Interviewer: The surface this nanobody covers is a mostly helical patch on the twitching motility protein PilT from Rickettsiales.

The target sequence is: MKAVFDTNILIDYLSGNLLTYKELKLYKNPQISIITKMEILVGASKDNQEMIREFLDNFTIINLNEEIAEVTVGIRKEHKIKLPDAIIWATAKYSNSLLITRNTKDFPAQAPDIKIPYNI

The starting nanobody is: QVQLVESGGGLVQAGGSLRLSCAASGSLIRLYNMGWYRQAPGKQRELVAAITYEGDTIYADSVKGRFTISRGNAKNTVYLQMNSLSVEDTAVYYCAASLRLRVGLMRDEAYVNYWGQGTQVTVSS

This is the structural model for those sequences.
């Protein structure tokens, strides 16, 4: 089973959340959108940049492309979801993957391709 | 930036026991898988044992049943209990830390991000 991890899951992990560690270990080849990589690195302190880049090497990073852009447009038209989140969900759909996220406010939690791995 | 400091090495009689410690310091050390490598004279450095934050472990076949890796409650110290030592266990033992999520990747030293300076273990017959 394949999974794309939303930005908030990676932030939980970098904060030391053990439940996040368990979730990451369920997938042999965890994936993130290029958007998630950018969001994590923008938030990284100068002292943590190298460590965070080493951590991100654990993930297959999926770049934005024309196919993902088209799926993003469809998501944006169907759901009132901000563009970065729509790109991340579209990345999961493009990759035939679950989207792993804690964002229940923006993503419809009952969507069959969305997994909420734990509550905080 | 992680620093690893080994201790507990020394001279021991064959059949004896020794406990190595590795004190880790640095940002977010709990995220690292940690382990022990060893290098005997004239040989390639090899993984001995590794452990995750959650306590999942792997061992080299040559030490299974004799060595036990463990991690202290604060997760910044890793121990190697070495029992039934033989002359073949004589080596410099290095503490190692890796950010790779899967502990099995620590078998490849290219995935080790930080090394200690090493501690000598000498087993006399």

What does that surface offer?

Designer: One stretch of the target runs from Tyr13 to Lys28, another from Asp47 to Asn58, and both mix hydrophobic and charged side chains. Numbering is sequential along each chain and follows no antibody scheme. Every structure and binding outcome in this ranked series is computed rather than measured. Each mutant is compared with the parent, the best design up to that point.

Interviewer: What happens with Leu101 to Ile in the binder's CDR3?

Designer: Leu101 rests against target Tyr13 and Asn58, and its backbone hydrogen-bonds to Asn58. The mutant is a poorer predicted binder, with no reliable pose. Isoleucine is the same size but branches nearer the backbone, so shape probably matters here.

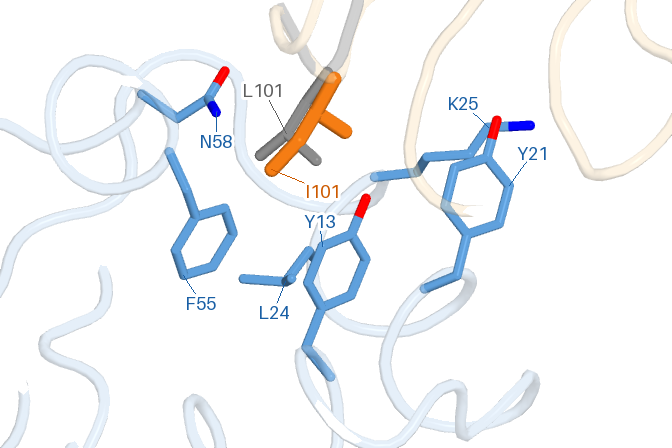
Leu101 to Ile near target Tyr13, Tyr21 and Asn58, with the old side chain gray, the new one orange and target residues blue. Dashes in these pictures mark polar contacts in a single prediction; the discussion ignores those that don't recur across predictions.

Interviewer: And Arg30 to Tyr, Leu31 to Val and Thr52 to Tyr together?

Designer: Arg30 hydrogen-bonds to the backbone of target Ser15, Leu31 lies on target Tyr13 and Leu14, and Thr52 grazes target Tyr21. The combination is predicted to weaken binding. Its placement is uncertain, and the blame can't be assigned to one edit.

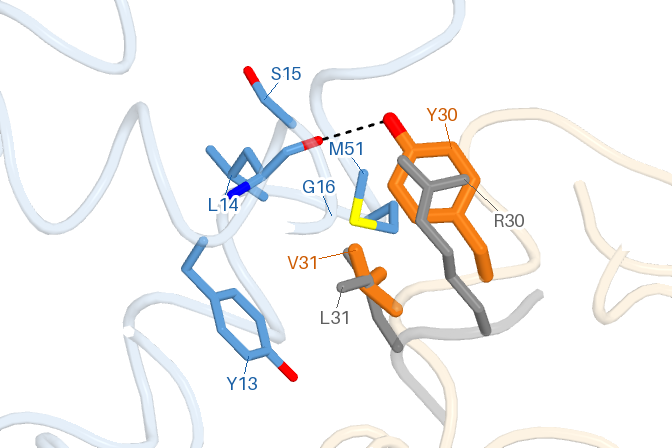
Arg30 to Tyr and Leu31 to Val beside target Tyr13, Leu14 and Ser15.

Interviewer: What about Tyr32 to Lys in CDR1?

Designer: Tyr32 only brushes target Met51. The calculation strongly disfavors lysine and gives no dependable pose. So light a contact doesn't explain the loss, though the ring may support the binder's loops, or a charge may sit badly beside methionine.

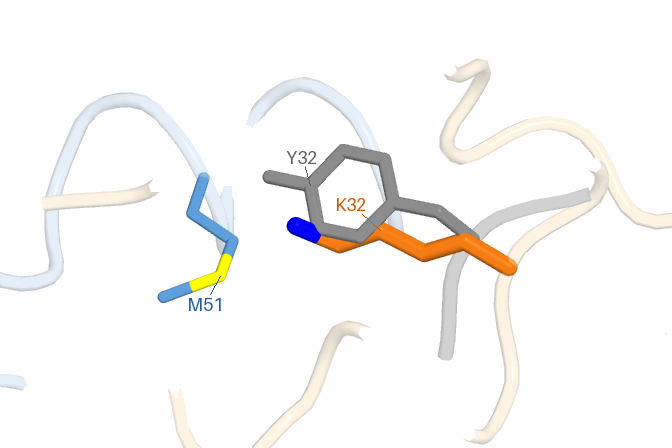
Tyr32 to Lys next to target Met51.

Interviewer: How does Arg100 to Tyr in CDR3 fare?

Designer: Arg100 leans on target Asp57 and hydrogen-bonds to its backbone. The modelled interaction gets much weaker. The new contacts are uncertain, but a flexible, positive side chain plausibly suits this acidic spot better than a neutral ring.

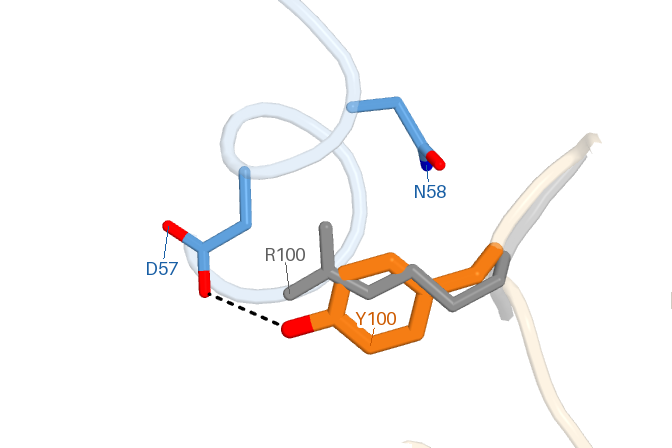
Arg100 to Tyr beside target Asp57 and Asn58.

Interviewer: Take Ser27 to Gly, Asn33 to Asp and Tyr53 to Asp.

Designer: Ser27 hydrogen-bonds to target Asn48, Asn33 has no consistent partner, and Tyr53 sits against target Leu18. This is a far poorer predicted binder, without a trustworthy pose. Lost packing, a lost hydrogen bond or the added negative charge could each contribute.

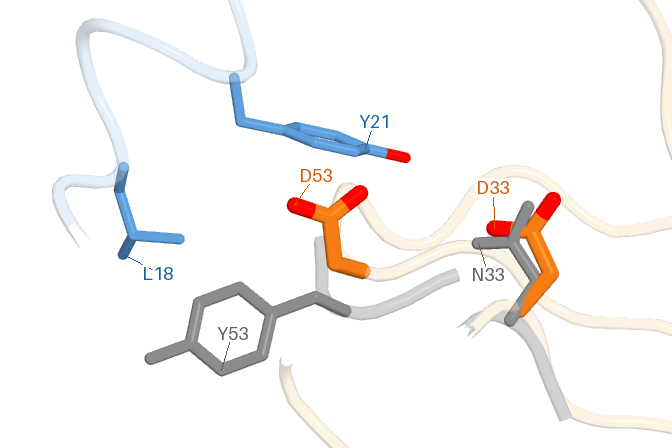
Tyr53 to Asp and Asn33 to Asp near target Leu18 and Tyr21, with the mutant laid onto the parent's pose.

Interviewer: What does Arg102 to Asp do?

Designer: This CDR3 arginine skims target Lys25, Tyr27 and Lys28. The edit is predicted to destabilize the complex. An acid near lysines might seem attractive, and with no clear pose, the contacts leave the result unexplained.

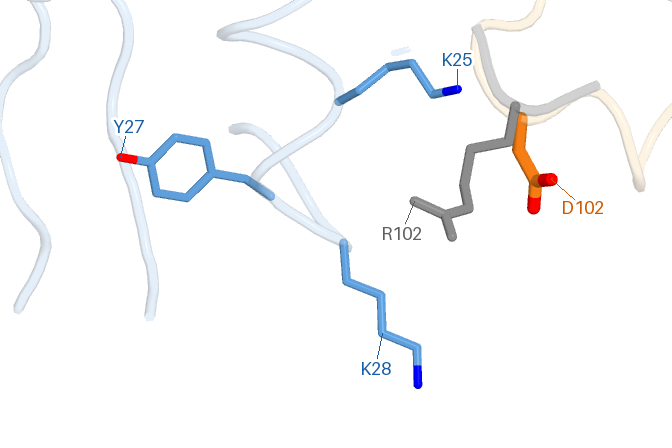
Arg102 to Asp near target Lys25, Tyr27 and Lys28.

Interviewer: And Leu31 to Tyr on its own?

Designer: Leu31 is CDR1's contact with target Tyr13 and Leu14. Tyrosine is disfavored by the calculation and can't be placed with confidence. Its wide, rigid ring may fit this hydrophobic spot less well. The starting design remains the parent.

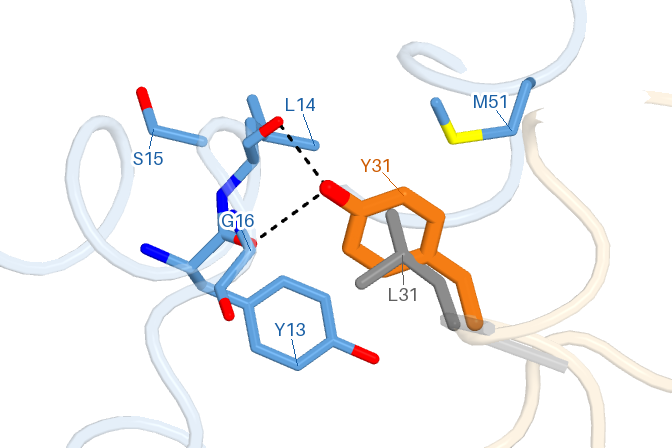
Leu31 to Tyr beside target Tyr13, Leu14 and Gly16.

Interviewer: What about Asn33 to Leu, Tyr53 to Leu and Asp56 to Thr?

Designer: Asn33 makes no steady contact. In CDR2, Tyr53 touches target Leu18, and Asp56 forms a salt bridge with target Lys25. The mutant is a better predicted binder and becomes the parent, carrying all three edits forward.

Leu53 now nestles among target Tyr13, Leu18 and Tyr21, while Leu33 grazes that same Tyr21 and Thr56 only just reaches target Lys25. Binder Leu101 also gains packing and a backbone hydrogen bond with target Tyr21. Fuller burial of that ring is a plausible reason, though this mutant doesn't separate the edits.

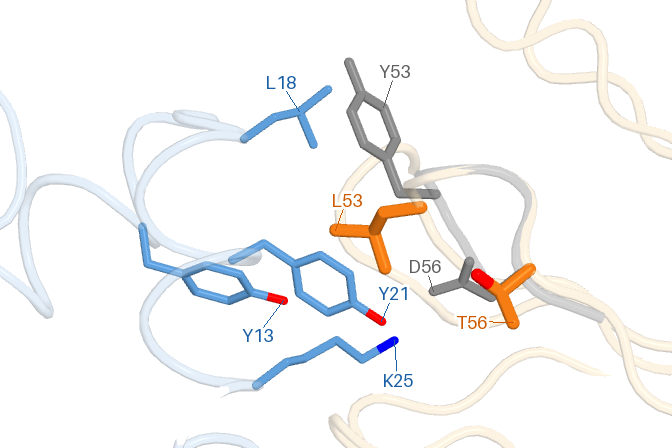
Tyr53 to Leu and Asp56 to Thr with target Tyr13, Leu18, Tyr21 and Lys25.

Interviewer: From that parent, how do Leu33 to Tyr, Glu54 to Phe and Arg102 to Val fare?

Designer: Leu33 brushes target Tyr21, and binder Glu54 lies along target Tyr21 and Lys22. Arg102 here rests on target Lys28 and hydrogen-bonds to the backbone of target Tyr27. The set is predicted to weaken binding greatly. No reliable pose emerges, so crowding by the new rings and loss of the arginine's contacts are only possibilities.

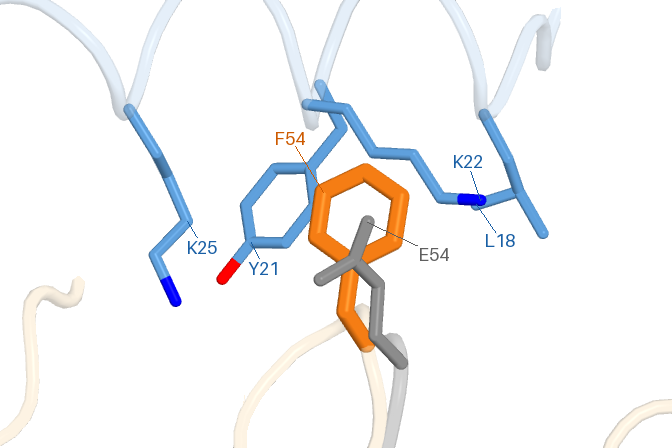
Binder Glu54 to Phe near target Tyr21, Lys22 and Lys25, with the mutant laid onto the parent's pose.

Interviewer: What happens with Leu31 to Met?

Designer: Leu31 contacts target Tyr13 and Leu14, with a backbone hydrogen bond to the tyrosine. The modelled interaction is about unchanged, so the parent keeps leucine. Methionine retains the tyrosine contacts but trades target Leu14 for Gly16 and Leu18. Binder Leu28 picks up target Leu14, while the hydrogen bonds from Arg30 to target Ser15 and from Leu101 to target Tyr21 disappear. Gains and losses seem to cancel.

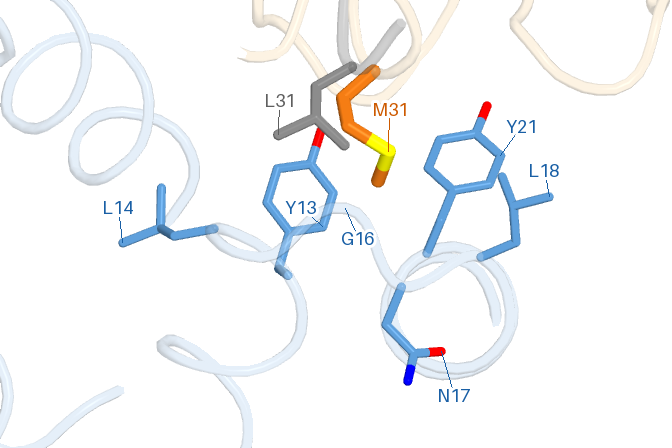
Leu31 to Met among target Tyr13, Leu14, Gly16 and Leu18.

Interviewer: And Arg100 to Tyr in this parent?

Designer: Here Arg100 hydrogen-bonds to the target backbone at Glu54 and Asp57, and lies against target Asp57 and Asn58. The mutant is a poorer predicted binder. Tyrosine keeps only the packing on Asp57, and binder Leu99 and Asn113 lose their contacts with target Glu54. Arginine's ability to donate hydrogen bonds to backbone carbonyls probably matters.

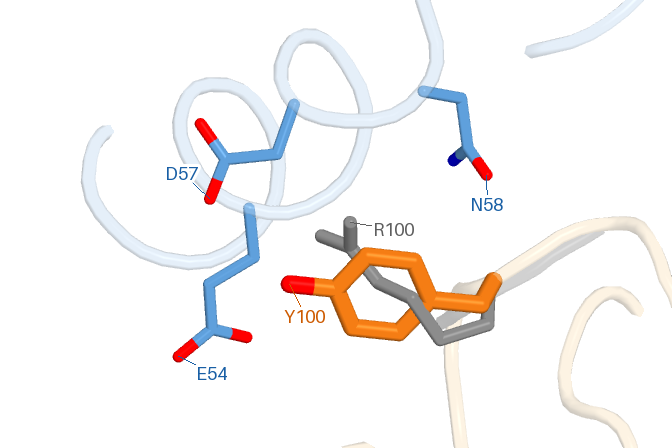
Arg100 to Tyr with target Glu54, Asp57 and Asn58.

Interviewer: What about Thr56 to Asp, restoring the starting residue?

Designer: Thr56 makes only glancing contact with target Lys25. The reversal is disfavored by the calculation, even though the salt bridge returns. The contacts don't explain that, but the pairing may not repay the cost of stripping water from the charges.

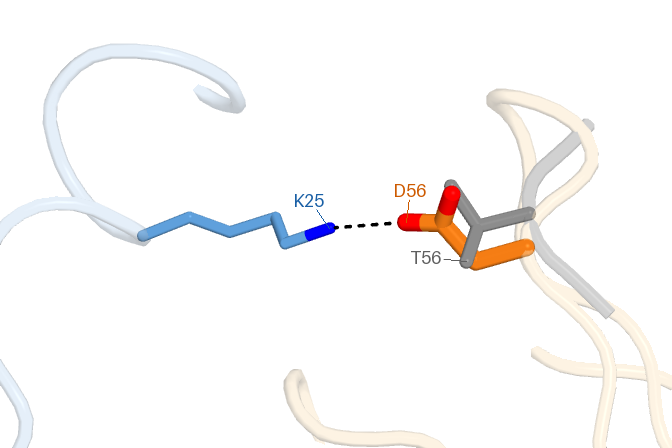
Thr56 to Asp beside target Lys25.

Interviewer: Take Leu31 to Met, Glu54 to Ser and Leu99 to Tyr.

Designer: Leu31 covers target Tyr13 and Leu14, and binder Glu54 meets target Tyr21 and Lys22. Leu99 sits on target Met51 and Glu54, with a backbone hydrogen bond to target Asn58. The modelled interaction gets far weaker, and the pose is uncertain. Since Met31 alone is about neutral, suspicion falls on the other edits or on the combination.

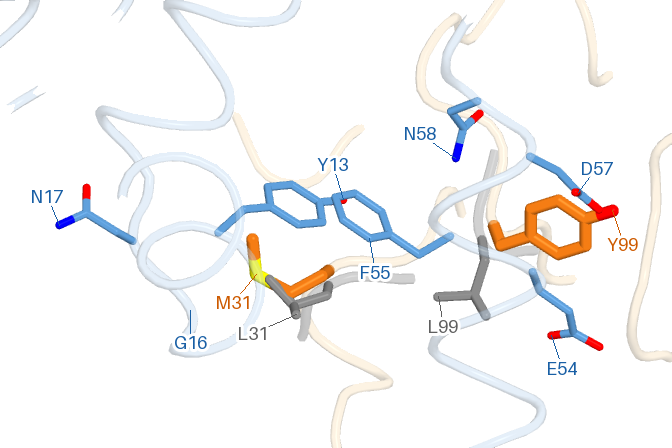
Leu99 to Tyr and Leu31 to Met near target Tyr13, Glu54, Phe55 and Asn58.

Interviewer: What does Thr52 to Ile do in CDR2?

Designer: Thr52 lightly touches target Tyr21. Isoleucine is predicted to destabilize the complex severely. Without a dependable pose the cause is unclear, but the site may not accept a larger side chain with no polar group.

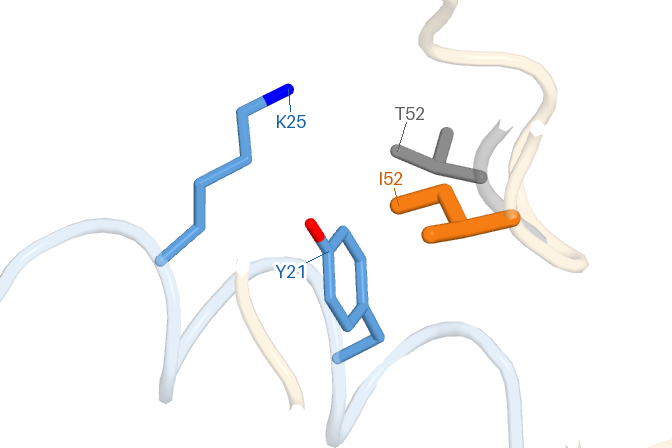
Thr52 to Ile near target Tyr21 and Lys25.

Interviewer: And Arg30 to Gln, Leu31 to Arg and Leu101 to Trp?

Designer: Arg30 hydrogen-bonds to the backbone of target Ser15, and Leu31 rests on target Tyr13 and Leu14. Leu101 is tucked among target Tyr13, Tyr21, Leu24 and Asn58, with backbone hydrogen bonds to Tyr21 and Asn58. This is a much poorer predicted binder that can't be placed reliably. Tryptophan may overfill its site, or arginine may suit a hydrophobic patch poorly, but neither effect is isolated.

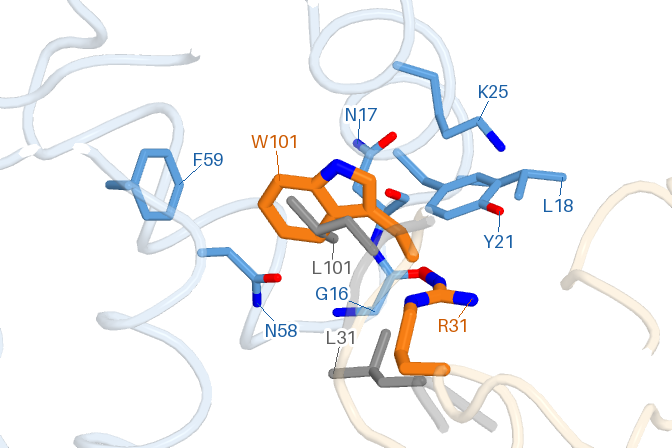
Leu101 to Trp and Leu31 to Arg near target Leu18, Tyr21 and Asn58.

Interviewer: How does Leu99 to Met fare?

Designer: Leu99, in CDR3, lies against target Met51 and Glu54, and its backbone hydrogen-bonds to target Asn58. The edit is predicted to strengthen binding greatly, and this mutant becomes the parent.

Met99 keeps those contacts and also reaches target Phe55. Elsewhere, framework Val2 meets target Met51 and binder Leu28 meets target Asn48 and Ile52, although Asn113 loses its hydrogen bond to target Glu54. The longer, unbranched side chain probably follows the helix surface more closely, letting its neighbors settle in too.

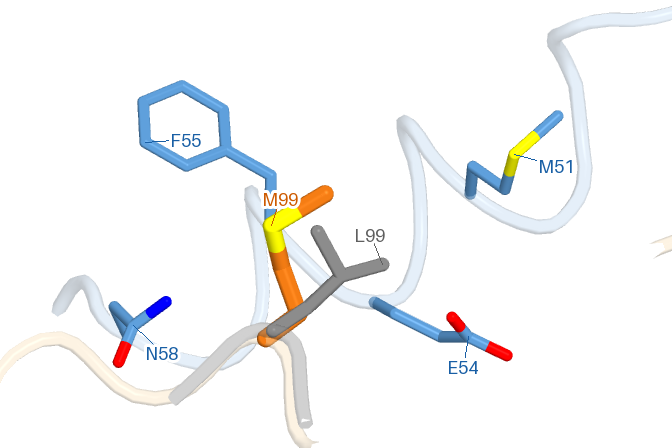
Leu99 to Met with target Met51, Glu54, Phe55 and Asn58.

Interviewer: What about Thr52 to Asp?

Designer: Thr52 still only grazes target Tyr21. Aspartate is favored by the calculation and is carried forward. It presses against that tyrosine, hydrogen-bonds to it and forms a salt bridge with target Lys25, while binder Leu53 loses contact with target Leu18. A short acid seems able to serve both polar partners, which isoleucine cannot do. That may also distinguish it from binder Asp56, which pairs only with the lysine.

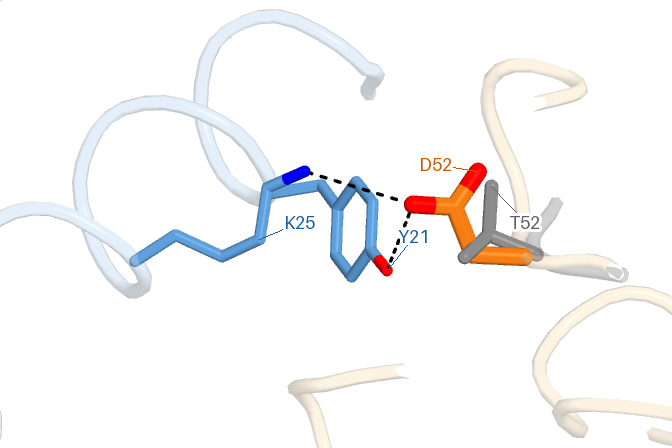
Thr52 to Asp near target Tyr21 and Lys25.

Interviewer: And Ser27 to Leu in CDR1?

Designer: Ser27 hydrogen-bonds to target Asn48. With leucine, the modelled interaction gets weaker. The new side chain finds no steady partner, binder Val2 loses target Met51, and binder Leu28 loses target Asn48 and Met51. The serine's hydrogen bond may help hold this end of the loop against the helix.

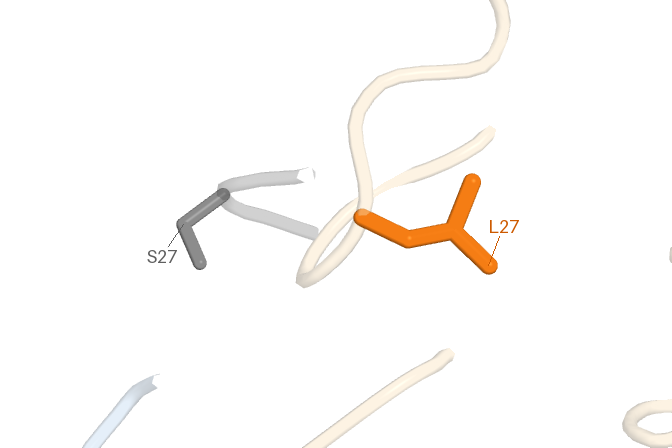
Ser27 to Leu, with the parent laid onto the mutant's pose and no target residue close enough to be drawn.

Interviewer: Which design ranks highest overall?

Designer: The one combining Asn33 to Leu, Thr52 to Asp, Tyr53 to Leu, Asp56 to Thr and Leu99 to Met. It is a far better predicted binder than the start, with a confidently modelled interface.

Its sequence is: QVQLVESGGGLVQAGGSLRLSCAASGSLIRLYLMGWYRQAPGKQRELVAAIDLEGTTIYADSVKGRFTISRGNAKNTVYLQMNSLSVEDTAVYYCAASMRLRVGLMRDEAYVNYWGQGTQVTVSS

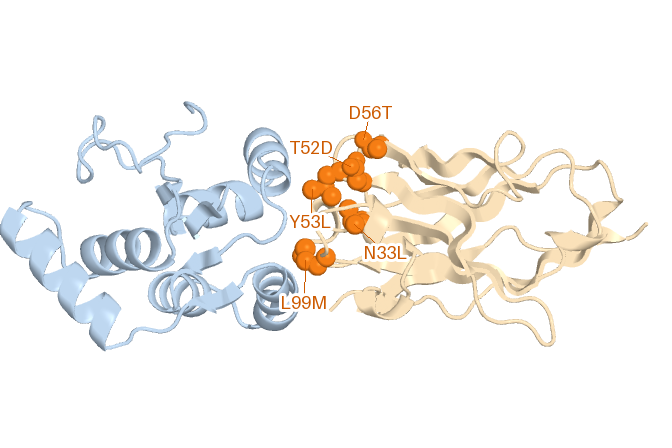
The whole final complex, with the target pale blue, the binder pale orange and side chains that differ from the start as orange spheres.

Interviewer: So what does this target want from a binder?

Designer: The predictions favor well-fitted, nonaromatic hydrophobic side chains at the center. Binder Met99 reaches target Met51 and Phe55, while Leu53 and Leu101 cover target Tyr13 and Tyr21, though Leu53 is never assessed alone. At binder position 31, leucine and methionine do about equally well.

Around that center, they favor precisely placed polar groups: Asp52 for target Tyr21 and Lys25, Ser27 for target Asn48, and Arg100 for the target backbone at Asp57. They also favor keeping binder Tyr32, which in the final model lies on target Met51 and hydrogen-bonds to target Glu54.

The binder residues they argue against are isoleucine at 52 or 101, tyrosine at 31 or 100, lysine at 32, leucine at 27 and aspartate at 56 or 102. A nearby target lysine is not reason enough to add an acid. The added acid they favor also packs against and hydrogen-bonds to target Tyr21.